# Designing a minibinder for a Dermacoccus abyssi oxidoreductase

The target was an NADP-dependent oxidoreductase domain-containing protein from Dermacoccus abyssi.

Target sequence: MARLRDYRESGEVGRIGVNVESLEELRRALELTDLGYVQFPLGVADRALSGAREVLADRDVVVTTHATFAGGTVFEPTELNRQLVLLAHELGRANVADLCVAYSLGHPFVDSIAVGTRSNQQMIDDLAYCLNAPLTADEVALVDDRLASVLTS

Starting binder: MNRLDELLAFLKSNKDFEIRQLDDDPNYHRAQTKNAQVDIEYDEEEDEFQLKFVFDIKGKVFILPADDGRFTFEEALEILKAFLEAIR

Computed backbone of the complex, before any changes:
């Protein structure tokens, strides 16, 4: 069965959707009887729900993620950006945006990814990044490990 | 024929989209295939478009919402060309 059909059907059967921002909120949302989909931030700069796979288990719930670029903060001239530039080069990615999309795609429990855009060129570029290979599990772990020290500073 | 009709005609000429009007609004349409769709909303007063894409590539669904992006006809056409290439 085509995956887009599954996405469309989740909204058609009268199921509810919930936006959550923590694993605790996710656990509480999963107690709802008619939950059809859940939405939460997931990206290089927001990893609070990277552990969602174990909480979701085999539930019949469509998972949509957002905040792939953390509202643009991944592009600001900060230590986070500096590390992302280095990681993109190390992992063979064209730039930080390519890396961010590939990072989110590297989470097998994610069914759909919302990618925000503000310009025609950014939208065109994002379409191209969606075609690229996801990060592997090892590559996701490398990014997580590298960025852990940035978050503790 | 307005600029929205030109975009819709472009889509139909390039792939077998099923196009329907949304919310009984002549300026709001969904063009869809088995594996992809684009929602096009046209603001006649400002002569601007909003686009929302939903498409399946290799088992993942991508949602490219407009966020508040508003595009001229030429910008929207350029984006639609890139979309057709991505879903080829």

Every structure and effect on binding described here was computed rather than measured.

## Strand 5 and helix 2

The first variant was Q32W+I63S+E75A. Binder Gln32 grazed target Arg8, Glu75 on helix 2 lay against target Asn120, and Ile63 on strand 5 packed on target Tyr7 and Ala114 while pairing backbones with Ile113 and Val115. Under these mutations, predicted affinity fell. No reliable pose emerged, although losing isoleucine's hydrophobic bulk was a plausible cause.

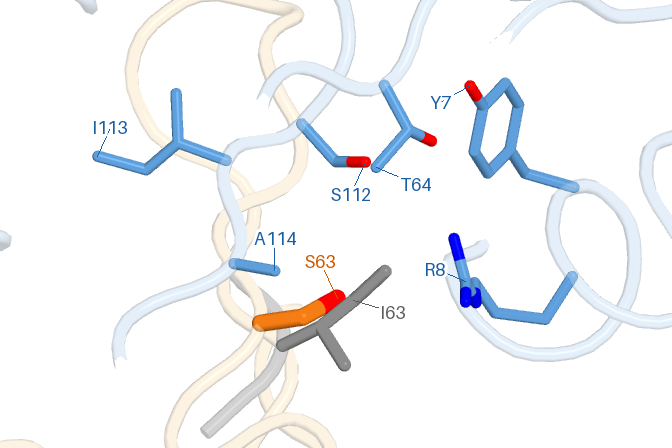
I63S near target Tyr7, Ile113 and Ala114, with the old side chain gray, the new one orange and target residues blue. Here and below, any dashes link polar atoms that lie close in one sampled model; some don't hold up in repeat predictions, and the text doesn't count them.

K58M+F71Y+A86K changed loop residue Lys58, which brushed target Leu131; Phe71, against target Ser119, Asn120 and Met123; and Ala86, against target Leu127 and Leu131. When it was applied, contact was expected to weaken sharply. The pose was again uncertain, but a charged lysine probably suited those leucines poorly.

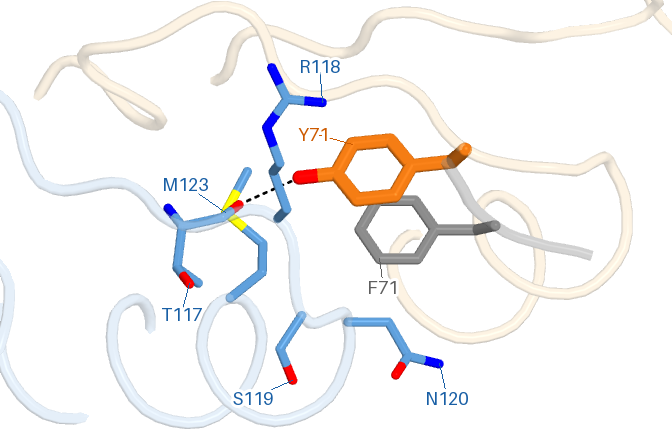
F71Y near target Ser119, Asn120 and Met123.

P65Y+A86V replaced that same alanine and a strand 5 proline that only skimmed target Val115, Thr117 and Met123. With this pair, the binder was predicted to grip better, and it became the working design. Val86 kept both leucine contacts. Tyr65 packed along target Ala114 to Gly116 and formed backbone hydrogen bonds with Val115 and Thr117, while binder Asp67 also paired with Thr117. Proline lacks a backbone NH, so replacing it likely let the strand pairing extend.

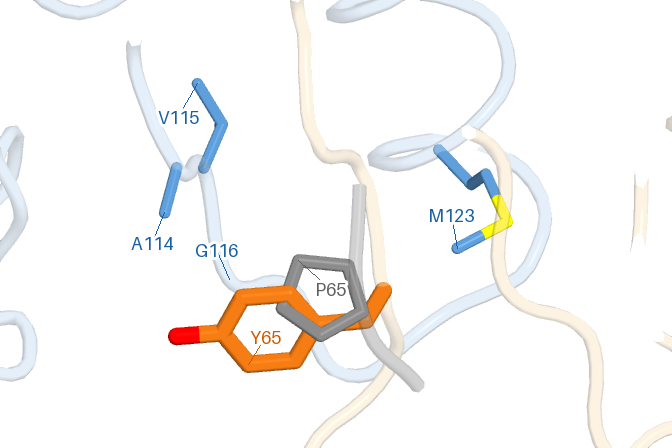
P65Y beside target Ala114, Val115 and Gly116.

## The hairpin of strands 4 and 5

I57V+F62V shortened Ile57, which touched target Leu131, and Phe62, which touched target Leu105 and Cys130. It was a predicted gain for binding and was carried forward. Both valines rested on Cys130, and binder Lys58 reached target Pro134. Compact, strand-favoring side chains may have let the hairpin settle more comfortably.

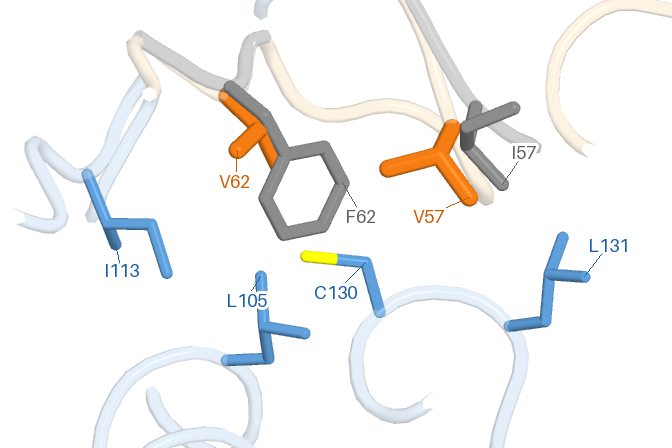
F62V and I57V near target Leu105, Cys130 and Leu131.

N35I+K58R+L64D altered Asn35, at the fringe of target Leu4; Lys58, on target Leu131 and Pro134; and Leu64, among target Val115, Met123, Asp126 and Leu127. Under this combination, modelled affinity dropped steeply. Ile35 and Arg58 made no lasting contact, and Asp64 made only backbone bonds. A carboxylate was probably unwelcome in a greasy patch bordered by another aspartate.

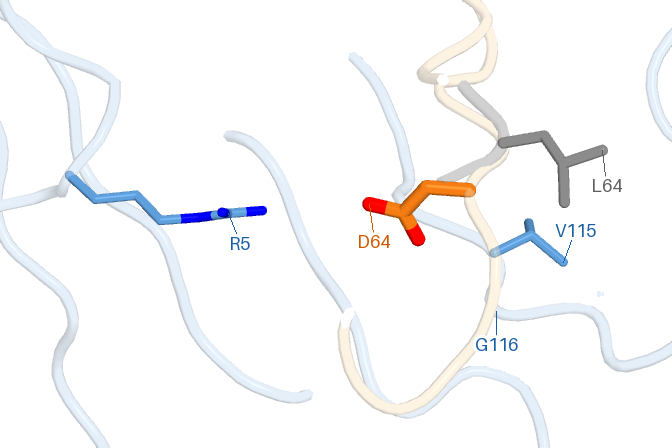
L64D with target Arg5, Val115 and Gly116, the old binder laid onto the new pose.

V57I+K60W+I79L changed Val57, on target Cys130; Ile79, on target Asn120, Met123 and Ile124; and Lys60, which packed on target Leu105 and hydrogen-bonded to the backbone of His107 and Val110. When it was applied, contact was predicted to weaken. Ile57 returned to Leu131, and Leu79 lost Ile124. Trp60 covered the target loop without lysine's hydrogen bonds, suggesting that packing could not replace them.

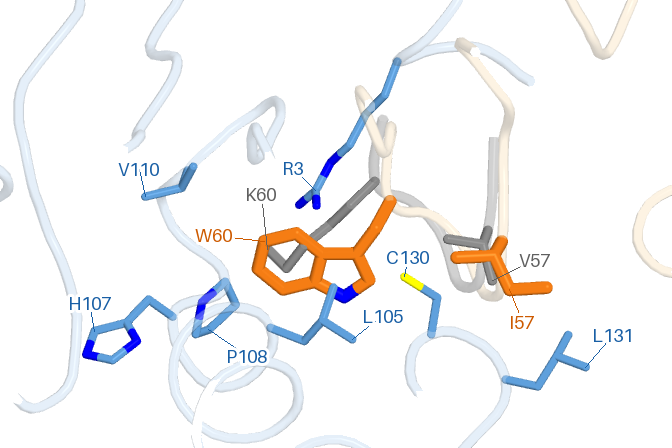
K60W and V57I near target Leu105, His107, Val110 and Leu131.

V62Y+D67A replaced Val62, on target Cys130, and Asp67, backbone-paired with target Thr117. With these, the modelled grip was far worse. Ala67 kept the pairing, and Tyr62 added target Leu105, Ile113 and a hydrogen bond to the Cys130 backbone. However, binder Gln37, Val54 and Asp56 lost contacts near the target's N-terminus, so the ring may have nudged the sheet away.

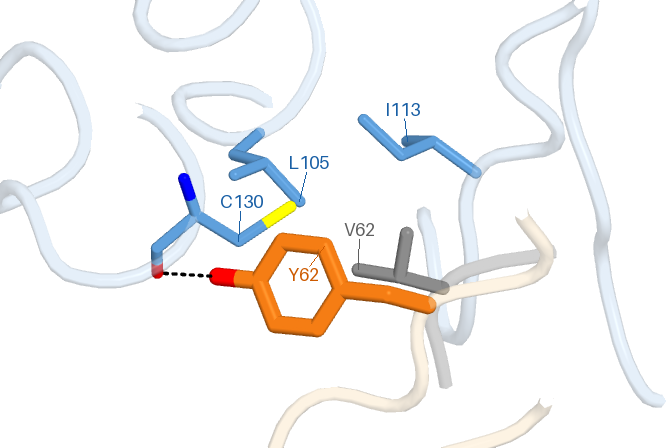
V62Y near target Leu105, Ile113 and Cys130.

T33E+K58L+K60W changed Thr33, whose backbone bonded to target Arg8, and both lysines, at target Leu131 and the His107 loop. It was a large predicted loss. Glu33 kept its bond, Leu58 scarcely reached Leu131, and Trp60 again made no hydrogen bonds. This strengthened the case for Lys60 without isolating it.

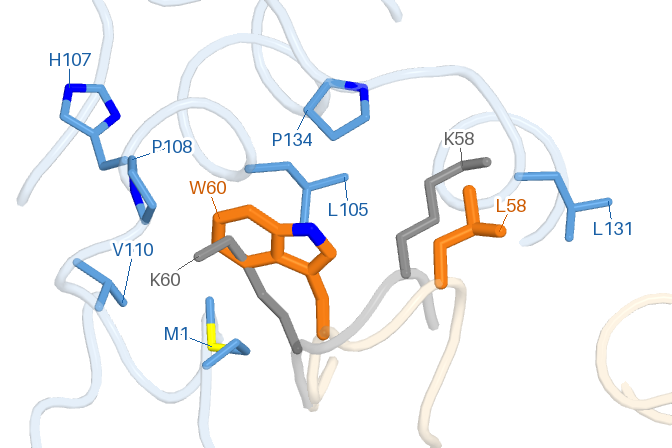
K60W and K58L near target Leu105, Pro108, Leu131 and Pro134.

## Around target Arg118 and Met123

A66S+G69Y+E75Q changed Ala66, barely against target Thr117 and Met123; loop residue Gly69, barely against target Arg118; and Glu75, on target Asn120. Under these mutations, predicted affinity rose, giving a new working design. Ser66 and Gln75 behaved like their predecessors, whereas Tyr69 packed on Arg118 and Ser119. That added surface was the likeliest benefit.

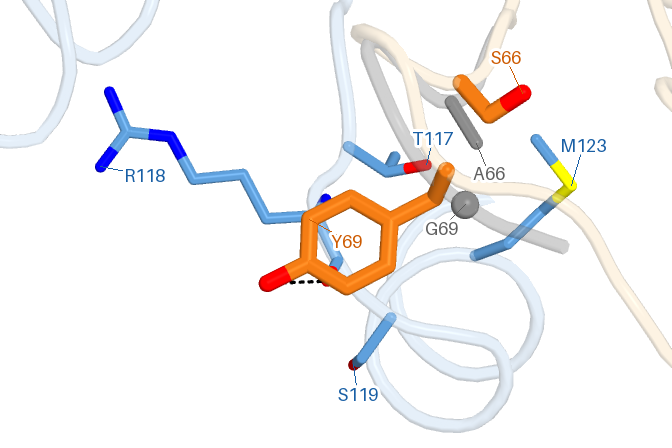
G69Y and A66S near target Thr117, Arg118, Ser119 and Met123.

V61A+L64F+Y69F altered that tyrosine; Val61, on target Arg3 and Ser112; and Leu64, on target Val115, Thr117, Met123 and Leu127. When it was applied, contact was expected to weaken. Ala61 kept its strand pairing but lost Arg3, and Phe69 lost Arg118. Phe64 touched more of the target, but the pose shifted, perhaps to accommodate its bulk.

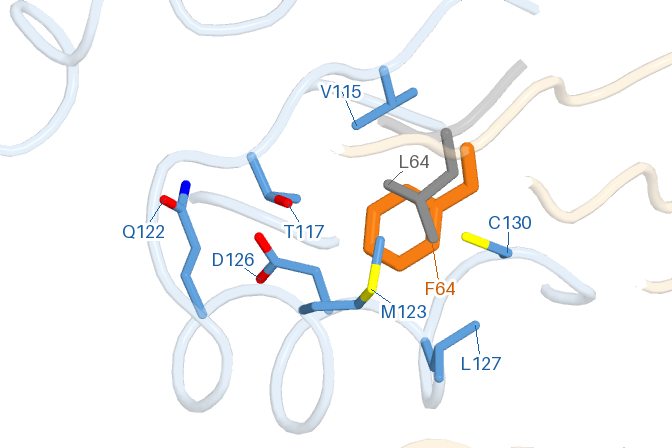
L64F near target Val115, Met123, Leu127 and Cys130.

K34F+L64I changed the same leucine and loop residue Lys34, which grazed target Leu4 and Arg8. With this pair, the predicted grip was about the same, and the working design stayed. Phe34 reached target Ala2, while Ile64 retained Met123 and Leu127, apparently the important partners.

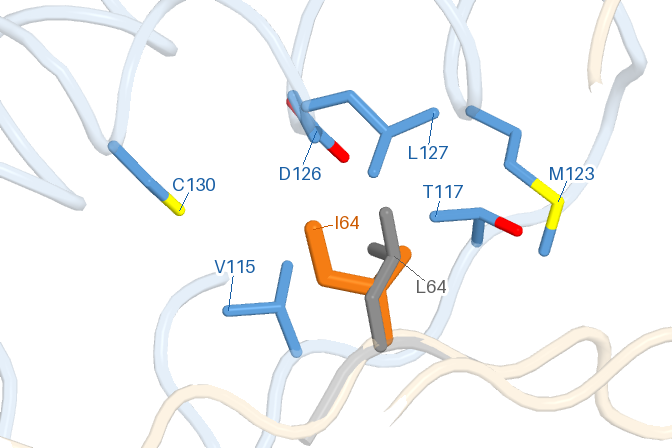
L64I near target Met123, Asp126 and Leu127.

## Packing on the target's helices

I63M+I79L exchanged the isoleucines facing target Tyr7 and Ala114, and target Asn120, Met123 and Ile124, respectively. It was binding-neutral in the model and was not kept. Both replacements preserved those contacts, suggesting tolerance for similarly sized hydrophobic residues.

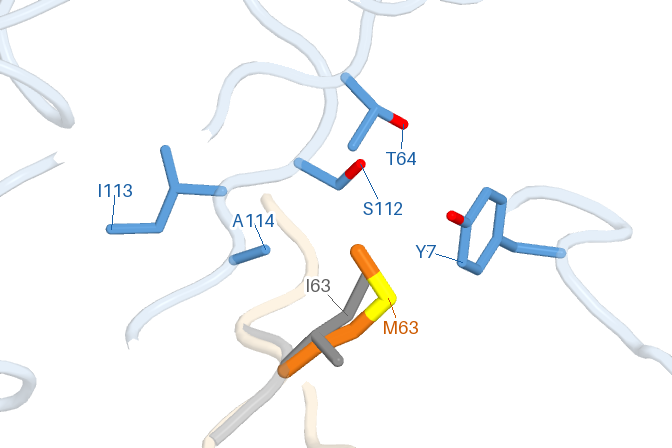
I63M near target Tyr7 and Ala114.

V54R+E78D+F83L changed Val54, on target Leu4 and Tyr7; Glu78, hydrogen-bonded to target Asn120 and touching Ile124; and Phe83, on target Leu127. Under these, predicted affinity hardly moved, and none was adopted. The pose shifted, Arg54 met target Glu9, Asp78 lost the hydrogen bond, and Leu83 kept Leu127. New packing by binder Phe53 and Phe55 may have compensated.

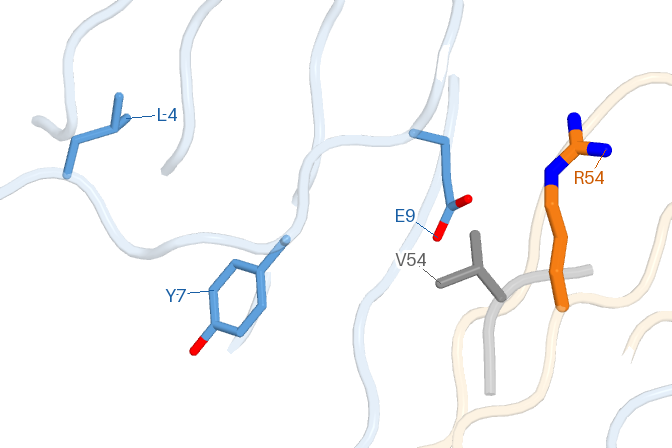
V54R near target Leu4, Tyr7 and Glu9.

V62R+L64A replaced the valine on target Cys130 and the leucine over target Met123 and Leu127. When it was applied, contact was predicted to weaken. Arg62 reached target Leu105 and bonded to the Cys130 backbone, as tyrosine had, but Ala64 hardly reached its partners. Position 62 was probably overfilled and position 64 underfilled.

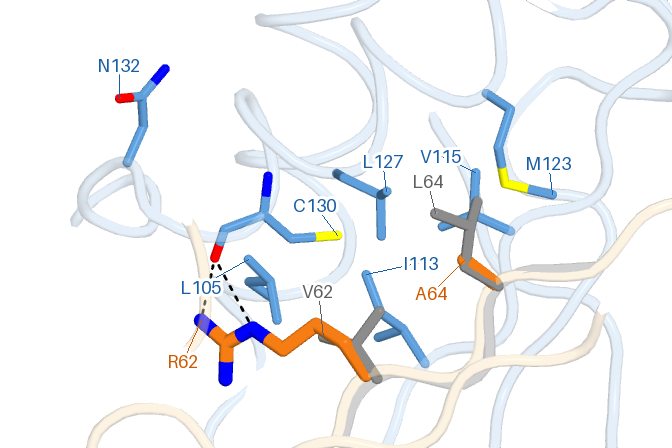
L64A and V62R near target Leu105, Met123, Leu127 and Cys130.

F55L+A82T changed Phe55 of strand 4, on target Leu127, and Ala82 of helix 2, on target Ile124. With these, the binder was expected to grip worse. Leu55 made only glancing contact, and Thr82 touched both Ile124 and Leu127. Losing the ring's reach, or putting a hydroxyl among hydrophobic residues, could have been responsible.

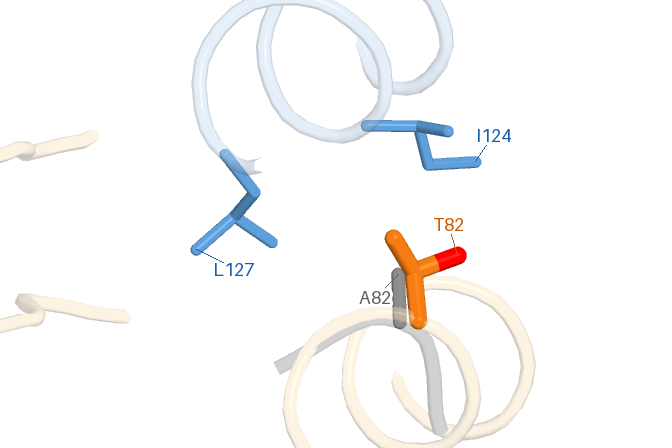
A82T near target Ile124 and Leu127.

F53V+F71Y+E78L altered Phe53, on target Met123; Phe71, on target Asn120 and Met123; and Glu78, bonded to Asn120. It was predicted to be binding-neutral and was set aside. Val53 and Leu78 barely reached the target, possibly offset by a hydrogen bond from Tyr71 to target Thr117 and salt bridges from binder Asp23 and Asp25 to target Arg3. F71Y thus seemed an unlikely sole cause of the earlier steep loss.

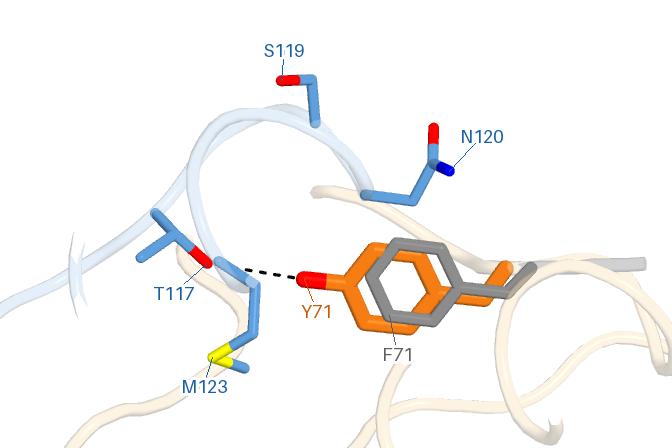
F71Y near target Thr117, Asn120 and Met123.

K58G+L64V+Y69V shrank Lys58, bonded to the target's Leu131 backbone; Leu64, on target Val115, Thr117, Met123 and Leu127; and Tyr69, on target Arg118 and Ser119. Under this combination, predicted affinity rose, and it became the working design. Gly58 made no steady contact, Val64 kept Met123 and Leu127, and Val69 kept Arg118. Binder Leu51 gained Met123 and Phe53 gained Leu127. Glycine may have eased the hairpin turn and valine allowed closer seating, but their effects were not separated.

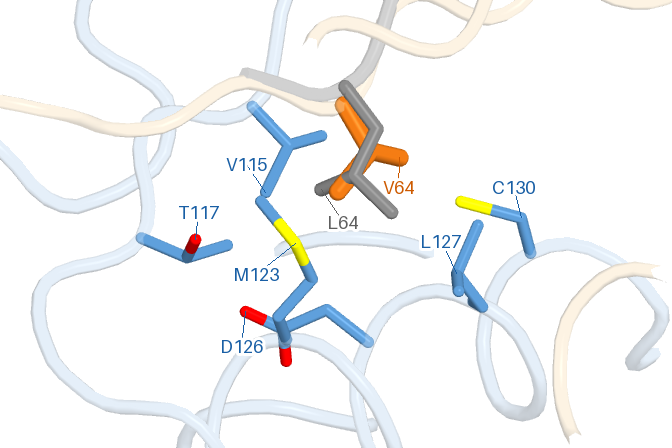
L64V near target Val115, Met123 and Leu127.

## What the target wants from a binder

That variant was the best overall, with a confidently modelled interface and much stronger predicted binding than the start. It carried I57V+K58G+F62V+L64V+P65Y+A66S+G69V+E75Q+A86V.

Final binder: MNRLDELLAFLKSNKDFEIRQLDDDPNYHRAQTKNAQVDIEYDEEEDEFQLKFVFDVGGKVVIVYSDDVRFTFEQALEILKAFLEVIR

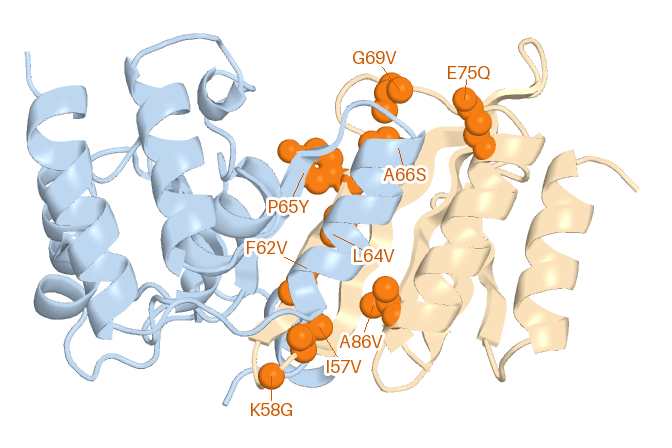
The final complex, with the target pale blue, the binder pale orange and side chains that differ from the start as orange spheres.

The predictions favored an unbroken edge strand, pairing binder positions 61, 63, 65 and 67 with the target backbone from Asp111 to Thr117, with no proline at 65. They favored compact hydrophobic residues at binder positions 57, 62 and 64, and isoleucine or methionine at 63 against target Tyr7. Binder Phe55, an aliphatic residue at 79, Ala82 and Val86 suited the target's greasy helix face from Met123 to Leu131. At the edges, the favored choices were binder Lys60 bonding to the target's His107 loop, Gly58 in the turn, and a side chain at 69 reaching target Arg118.

Choices to avoid, all inferred from combined mutations, were large side chains at 62, tryptophan at 60, serine at 63, lysine at 86, and charge, an aromatic ring or too little bulk at 64. In these models, a snug fit along the paired strand appeared to matter more than how much surface any one side chain touched.